The target was the ferredoxin subunit of a benzene 1,2-dioxygenase system from a bacterium of the Terrabacteria group. The site lay mostly near its N-terminus, where glutamate-rich segments flank a strand of alanines and valines, and extended to an alanine and a lysine in a nearby helix.

Target sequence: MIEHPVKVAELSELEPGAAVVIPPEVSGHSGPIALFNTDGGFRAVEDLCTHLGASLAKSRVEGNEVDCWLHHGRFCLDTGKATKYPAREQLATFPVEVRGTAVWLLP

Starting binder, a nanobody: QVQLVETGGGLVQPGGSLRLSCTASGFTFSSYGMNWVRQAPGKGLEWLSLISRKGLLISYADSVKGRFTISRDNAKNTLYLQMNSLQPDDTAVYFCARGIKGYYVPSLDLLDHWGQGTQVTVSS

Predicted structure:
């Protein structure tokens, strides 16, 4: 569980389209978190696709959705909602802020 | 003509330490995340660690966390792996690998150039 804001990256390392896996020991969350620098800003969701546990950080992002590279289910990055079968269960999402030169993950 | 050349492998006793180096040429080293990967005898490739282009993002596989330390020196175009508390099951060929620009993800699929590897053998 994320109890306090956590710095997860420097802004200067994350060009548009960048994808990062944030490990549990950094975030305090029970599993890995995928952070994306999308056209609409930074978005963070649980990294493991709910179907077979594929890493979403490896997957294509189009607009505000990520397409699981293994089974092509889709999730909305803003809400975590499954938007295309076989994705069914909602992903946890995590607020992200840029503070100065750093990207922060929020509770 | 991307080139990655690993050095520093060798024979070491259990509990020992070794420092690997990877010298990069043919590309702008400071623009890419870099990775270490190993292949033990008779086994598949195992991703070990990554470091972002400026060295501010670092991750490790659970199997090496706390024993291995990745670092880079962008002025020298060199990636390092400090390996401590080595055990016989750390015996492997160790590869330096360049990540796809912008991706700091622990995945073998996102590594576009590989070195030839350097042998590390941990044996009494």
């Amino acid at each position: 569980m994320i109890e306090h804001p956590v710095k997860v990256a420097e802004l200067s390392e994350l060009e548009p389209g960048a994808a990062v896996v944030i490990p549990p020991e950094v975030s305090g969350h029970s599993g890995p978190i995928a952070l994306f620098n999308t056209d609409g800003g930074f978005r963070a969701v649980e990294d493991l696709c709910t179907h077979l546990g594929a890493s979403l950080a490896k997957s294509r992002v189009e607009g505000n959705e990520v397409d699981c590279w293994l089974h092509h289910g889709r999730f909305c990055l803003d809400t975590g909602k499954a938007t295309k079968y076989p994705a069914r269960e909602q992903l946890a999402t995590f607020p992200v802020e840029v503070r100065g030169t750093a990207v922060w993950l929020l509770p | 003509q991307v080139q990655l050349v690993e050095t520093g492998g060798g024979l070491v006793q259990p509990g020992g330490s070794l420092r690997l180096s990877c010298t990069a040429s043919g590309f702008t080293f400071s623009s890419y995340g870099m990775n270490w990967v190993r292949q033990a005898p008779g086994k598949g490739l195992e991703w070990l660690s990554l470091i972002s282009r400026k060295g501010l993002l670092i991750s490790y596989a659970d199997s090496v966390k706390g024993r291995f330390t990745i670092s880079r020196d962008n002025a020298k175009n060199t990636l390092y792996l400090q390996m401590n508390s080595l055990q016989p099951d750390d015996t492997a060929v160790y590869f330096c690998a360049r990540g796809i620009k912008g991706y700091y993800v622990p995945s073998l699929d996102l590594l576009d150039h590989w070195g030839q590897g350097t042998q590390v053998t941990v044996s009494s």

All structures and changes in binding described here were computed, not measured. Residues are numbered sequentially along each chain, not by an antibody scheme.

## Trial 1

The starting binder received arginine in place of Ser52 and glycine in place of Leu56, both in CDR2. The original residues each hydrogen-bonded to target Glu13, and the leucine also lay against Glu10 and Glu13. Computed binding went down sharply, and no reliable complex emerged. Arginine may have crowded the site, or glycine loosened the loop.

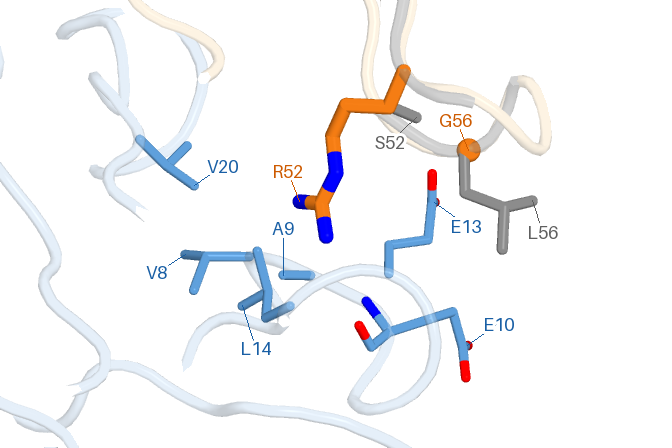
Arginine in place of Ser52 and glycine in place of Leu56, overlaid on the earlier pose, with old side chains gray, new ones orange and target residues, including Glu10 and Glu13, blue. Here and below, any dashes link polar atoms that lie close in one sampled model; the text counts only contacts that most of the models share.

## Trial 2

CDR3 took tryptophan in place of Val105, which touched target Val21 and Ala57, and aspartate in place of Leu110, which grazed target Lys58. The variant was predicted to bind far worse and could not be placed confidently. Tryptophan's bulk was a plausible cause, as was the added charge.

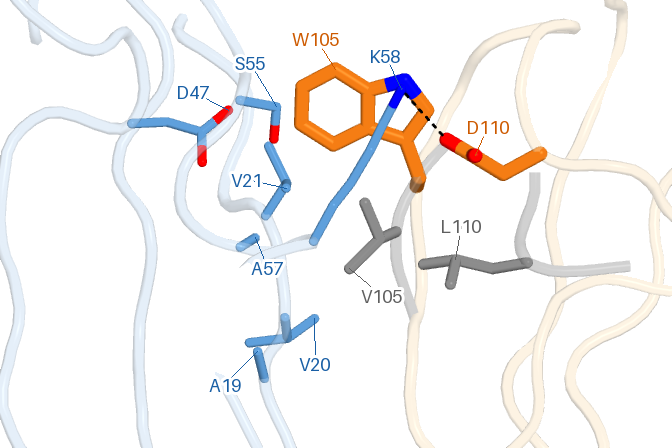
Tryptophan in place of Val105 and aspartate in place of Leu110, with target Val21, Ala57 and Lys58.

## Trial 3

The only change was tyrosine in place of Arg53, a CDR2 residue hydrogen-bonded to the backbone of target Ser12. It was predicted to impair binding severely, leaving the binder's position uncertain. A rigid ring probably suited this polar edge poorly.

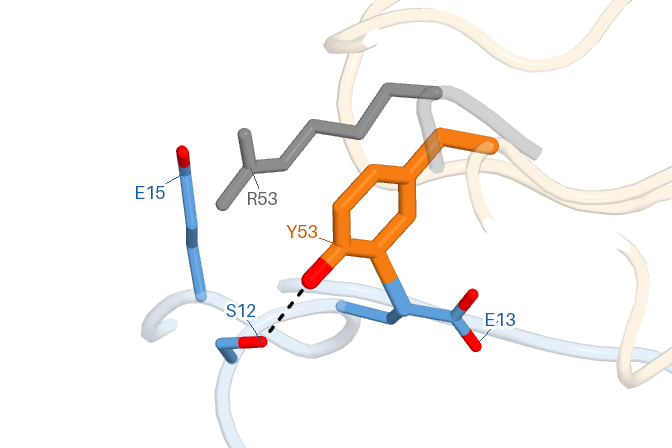
Tyrosine in place of Arg53, with target Ser12, Glu13 and Glu15.

## Trial 4

This trial put leucine in place of Lys54 and alanine in place of Leu56. Both CDR2 residues had contacted target Glu13, while the lysine also hydrogen-bonded to Ser12 and the leucine touched Glu10. Computed binding went up, and the variant replaced the start as the current lead.

Leu54 rested on target Glu13, Ala56 met target Ala9 and Glu10, and binder Gly55 gained a backbone hydrogen bond to Glu13. Together, the changes may have settled the loop more closely around that glutamate.

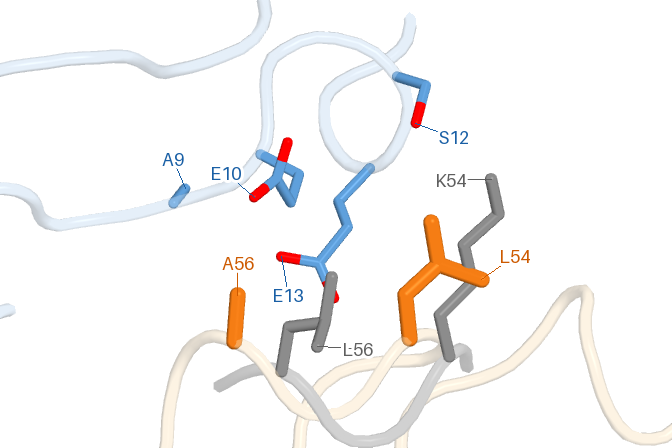
Leucine in place of Lys54 and alanine in place of Leu56, with target Ala9, Glu10, Ser12 and Glu13.

## Trial 5

In CDR3, phenylalanine in place of Tyr103 accompanied arginine in place of Ser107. The tyrosine had touched target Ala19, and the serine had hydrogen-bonded to target Lys58. The pair was predicted to be very harmful and gave no dependable pose. Repulsion between arginine and Lys58 may have contributed, though the lost tyrosine hydroxyl could not be excluded.

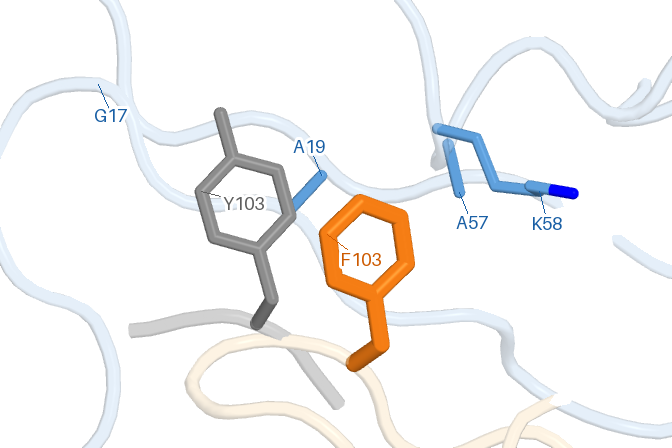
Phenylalanine in place of Tyr103, with target Gly17, Ala19, Ala57 and Lys58.

## Trial 6

Tyrosine was tried in place of Leu57, a CDR2 residue lying against target Val20. Computed binding went down. The tyrosine kept that contact, reached target Val21 and Pro23, and hydrogen-bonded to the Val21 backbone, so the contacts did not explain the decline.

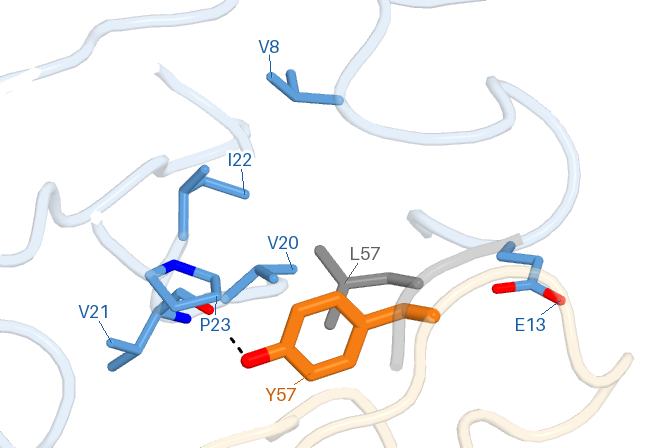
Tyrosine in place of Leu57, with target Val20, Val21 and Pro23.

## Trial 7

The changes were phenylalanine in place of Ile58 in CDR2 and glycine in place of Asp109 in CDR3. The isoleucine had brushed target Pro23 and Val26, and the aspartate had formed a salt bridge with target Lys58. The variant was predicted to bind much worse. Neither new residue held a stable contact, and binder Arg53 and Tyr104 lost their packing against target Glu13. The missing salt bridge was a likely cause, but was not tested alone.

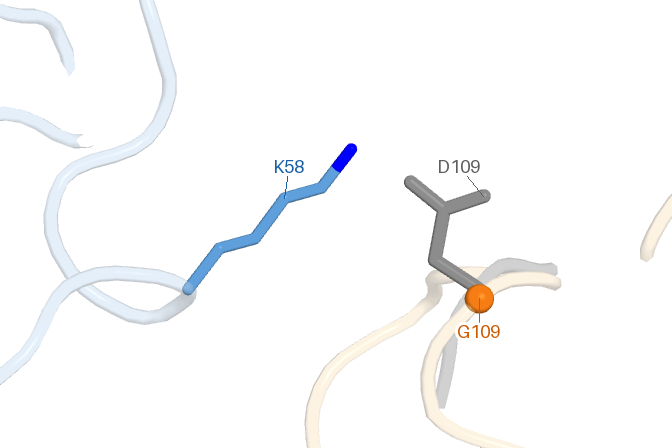
Glycine in place of Asp109, with target Lys58.

## Trial 8

Tyrosine in place of Arg53 returned, now with valine in place of Ala56. In the current lead, the arginine contacted target Ser12, Glu13 and Glu15, and the alanine target Ala9, Glu10 and Glu13. Computed binding went down steeply, with no trustworthy pose. Tyrosine alone had done likewise, so little could be inferred about valine.

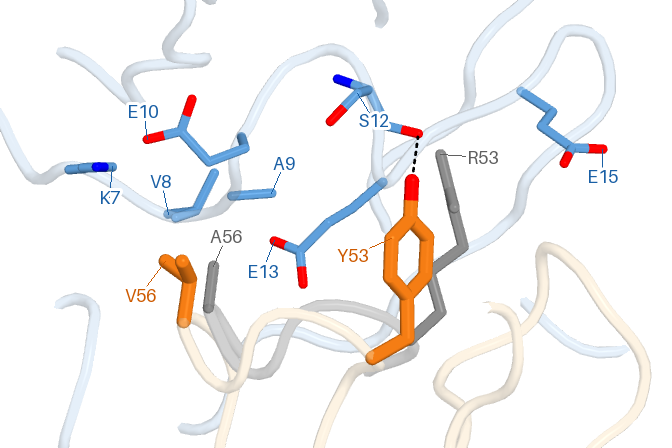
Tyrosine in place of Arg53 and valine in place of Ala56, with target Ala9, Glu10, Ser12 and Glu15.

## Trial 9

CDR3 received asparagine in place of Gly102, whose backbone hydrogen-bonded to that of target Ala19. The change was predicted to improve binding and was carried forward.

Asparagine preserved this pairing, added hydrogen bonds to the backbone of target Glu15 and Pro16, and touched Glu15 and Ala18. Its short amide apparently reached polar groups that glycine, lacking a side chain, could not.

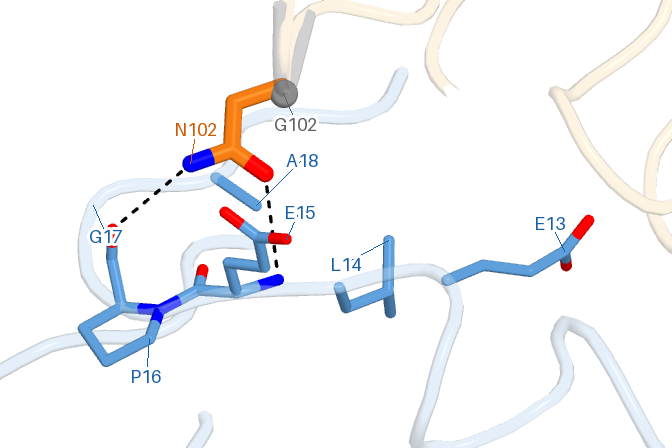
Asparagine in place of Gly102, with target Glu15, Pro16 and Ala18.

## Trial 10

Tryptophan in place of Tyr103 was combined with lysine in place of Tyr104. Tyr103 had touched target Ala19. Tyr104 had nestled against target Glu13, Leu14 and Val20 and hydrogen-bonded to the backbones of Glu13, Ala19 and Val21. The pair was predicted to impair binding greatly, and no convincing complex formed. Lysine may have brought an unfavorable charge into a partly nonpolar spot, though tryptophan could also have interfered.

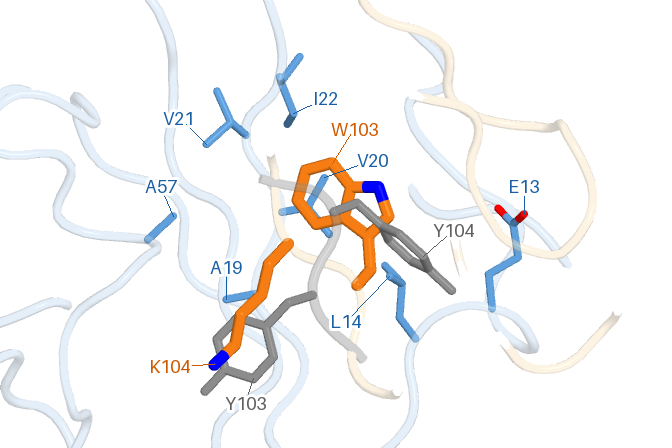
Tryptophan in place of Tyr103 and lysine in place of Tyr104, overlaid on the earlier pose, with target Leu14, Ala19 and Val20.

## Trial 11

CDR2 took lysine in place of Ala56, which sat against target Ala9 and Glu10. This was predicted to be harmless but no help, and alanine stayed. Lysine touched target Glu10 and Glu13. Binder Arg53 gained a salt bridge to target Glu15 while binder Asn102 lost its contacts there, so gains and losses may have cancelled.

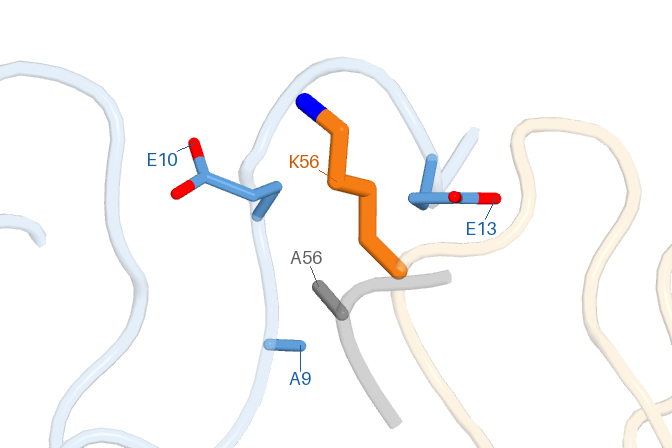
Lysine in place of Ala56, with target Ala9, Glu10 and Glu13.

## Trial 12

Methionine went in place of Tyr104, the CDR3 residue lying against target Glu13, Leu14 and Val20. The variant was predicted to bind worse. Methionine retained the backbone pairing with the target strand and touched Val20, but lost Glu13 and Leu14. Binder Asn102 also lost its hydrogen bonds to target Glu15 and Pro16, suggesting that the tyrosine both filled the site and steadied the loop.

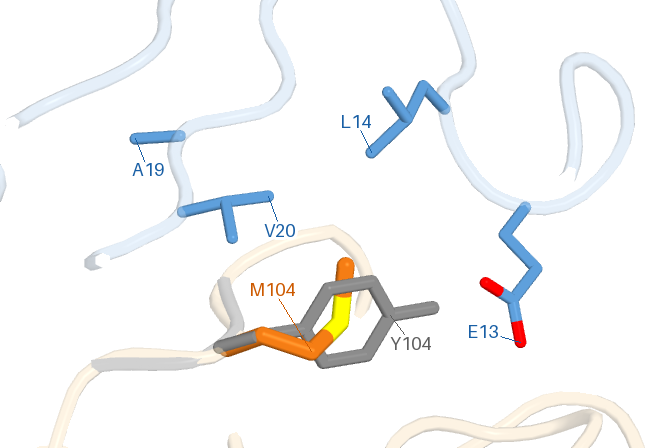
Methionine in place of Tyr104, with target Glu13, Leu14, Ala19 and Val20.

## Trial 13

CDR3 received arginine in place of Lys101, which had no lasting target contact, and phenylalanine in place of Leu110, which only skimmed target Lys58. The pair was predicted to be helpful and joined the current lead.

Arginine formed a salt bridge with target Glu15 and phenylalanine leaned on Lys58, although binder Ala56 lost contact with target Glu10 and Glu13, and binder Val105 with Lys58. Arginine's longer reach, the ring's broader face or both may have supplied the gain.

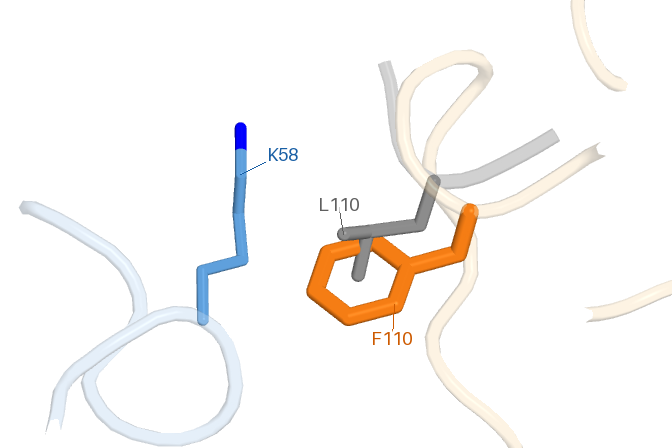
Phenylalanine in place of Leu110, with target Lys58.

## Trial 14

Asparagine was put in place of Arg53, which hydrogen-bonded to the backbone of target Ser12. Computed binding was essentially unchanged, and arginine was retained. Asparagine instead touched target Glu13 and made a backbone hydrogen bond to it. Positive charge therefore seemed dispensable here, even though tyrosine had fared badly.

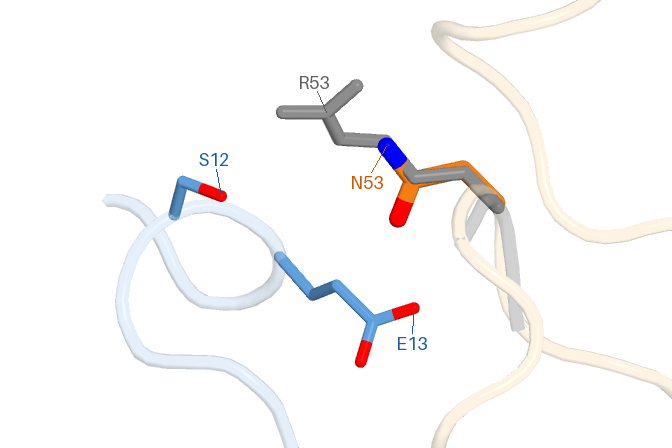
Asparagine in place of Arg53, with target Ser12 and Glu13.

## Trial 15

The change was tyrosine in place of Asn102, the CDR3 residue engaging target Glu15, Pro16, Ala18 and Ala19. It was predicted to be highly harmful, and the binder could not be positioned reliably. A space that accepted glycine and asparagine was probably too tight for the ring.

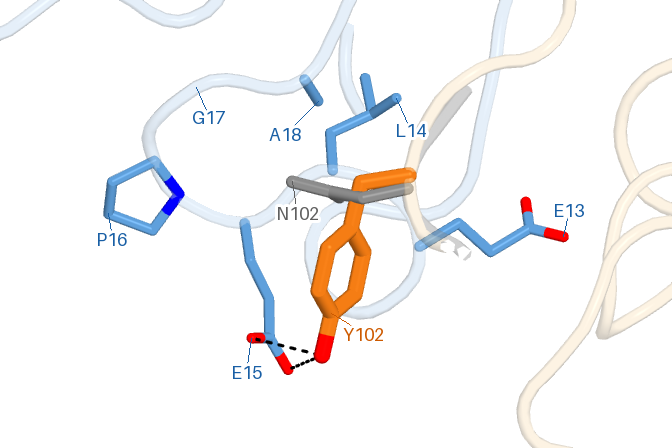
Tyrosine in place of Asn102, with target Glu15, Pro16 and Ala18.

## Trial 16

CDR3 took isoleucine in place of Val105, which contacted target Val21 and Ala57. Computed binding went up, and the change was kept.

Isoleucine held both contacts and extended to target Ala19 and Lys58, while binder Ser107 traded packing against Lys58 for a hydrogen bond. The extra carbon probably covered this nonpolar patch more fully.

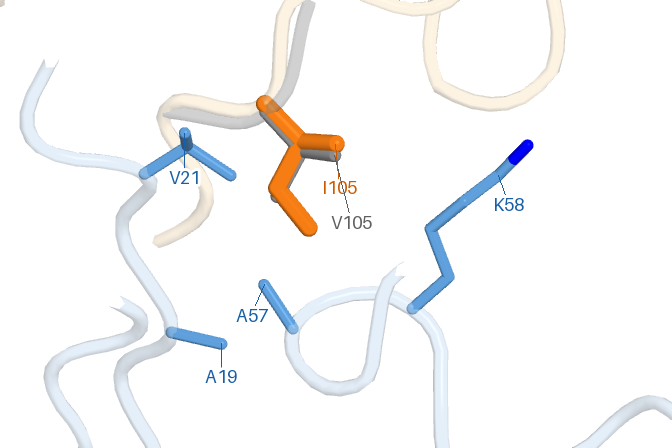
Isoleucine in place of Val105, with target Ala19, Val21, Ala57 and Lys58.

## The resulting design

The best design came from trial 16 and carried Leu54, Ala56, Arg101, Asn102, Ile105 and Phe110. It was predicted to bind far better than the start, with a confidently modelled interface.

Final sequence: QVQLVETGGGLVQPGGSLRLSCTASGFTFSSYGMNWVRQAPGKGLEWLSLISRLGALISYADSVKGRFTISRDNAKNTLYLQMNSLQPDDTAVYFCARGIRNYYIPSLDFLDHWGQGTQVTVSS

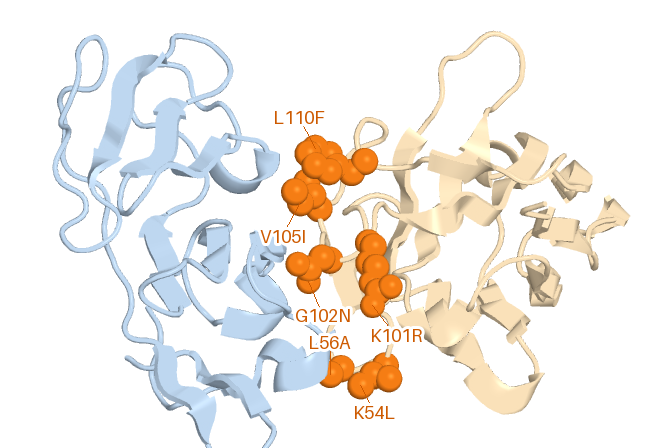
The final complex, with the target pale blue, the binder pale orange and side chains differing from the start as orange spheres.

The predictions favored a binder whose CDR3 backbone paired with target Ala19 and Val21. Along this loop, the clearest preferences were a small amide at binder position 102, tyrosine at 104 and isoleucine at 105. Less directly, they supported Arg101 opposite target Glu15, and Ser107, Asp109 and Phe110 around target Lys58. In CDR2, they favored hydrogen bonds to target Glu13 from Ser52 and the loop backbone, Leu54 together with Ala56, and a polar residue at 53.

The changes to avoid, by these predictions, were tyrosine at binder positions 53, 57 or 102 and loss of the tyrosine at 104. Arginine at 52 or 107, tryptophan at 105 and removal of the acid at 109 were also suspect, though each was tried only alongside another change.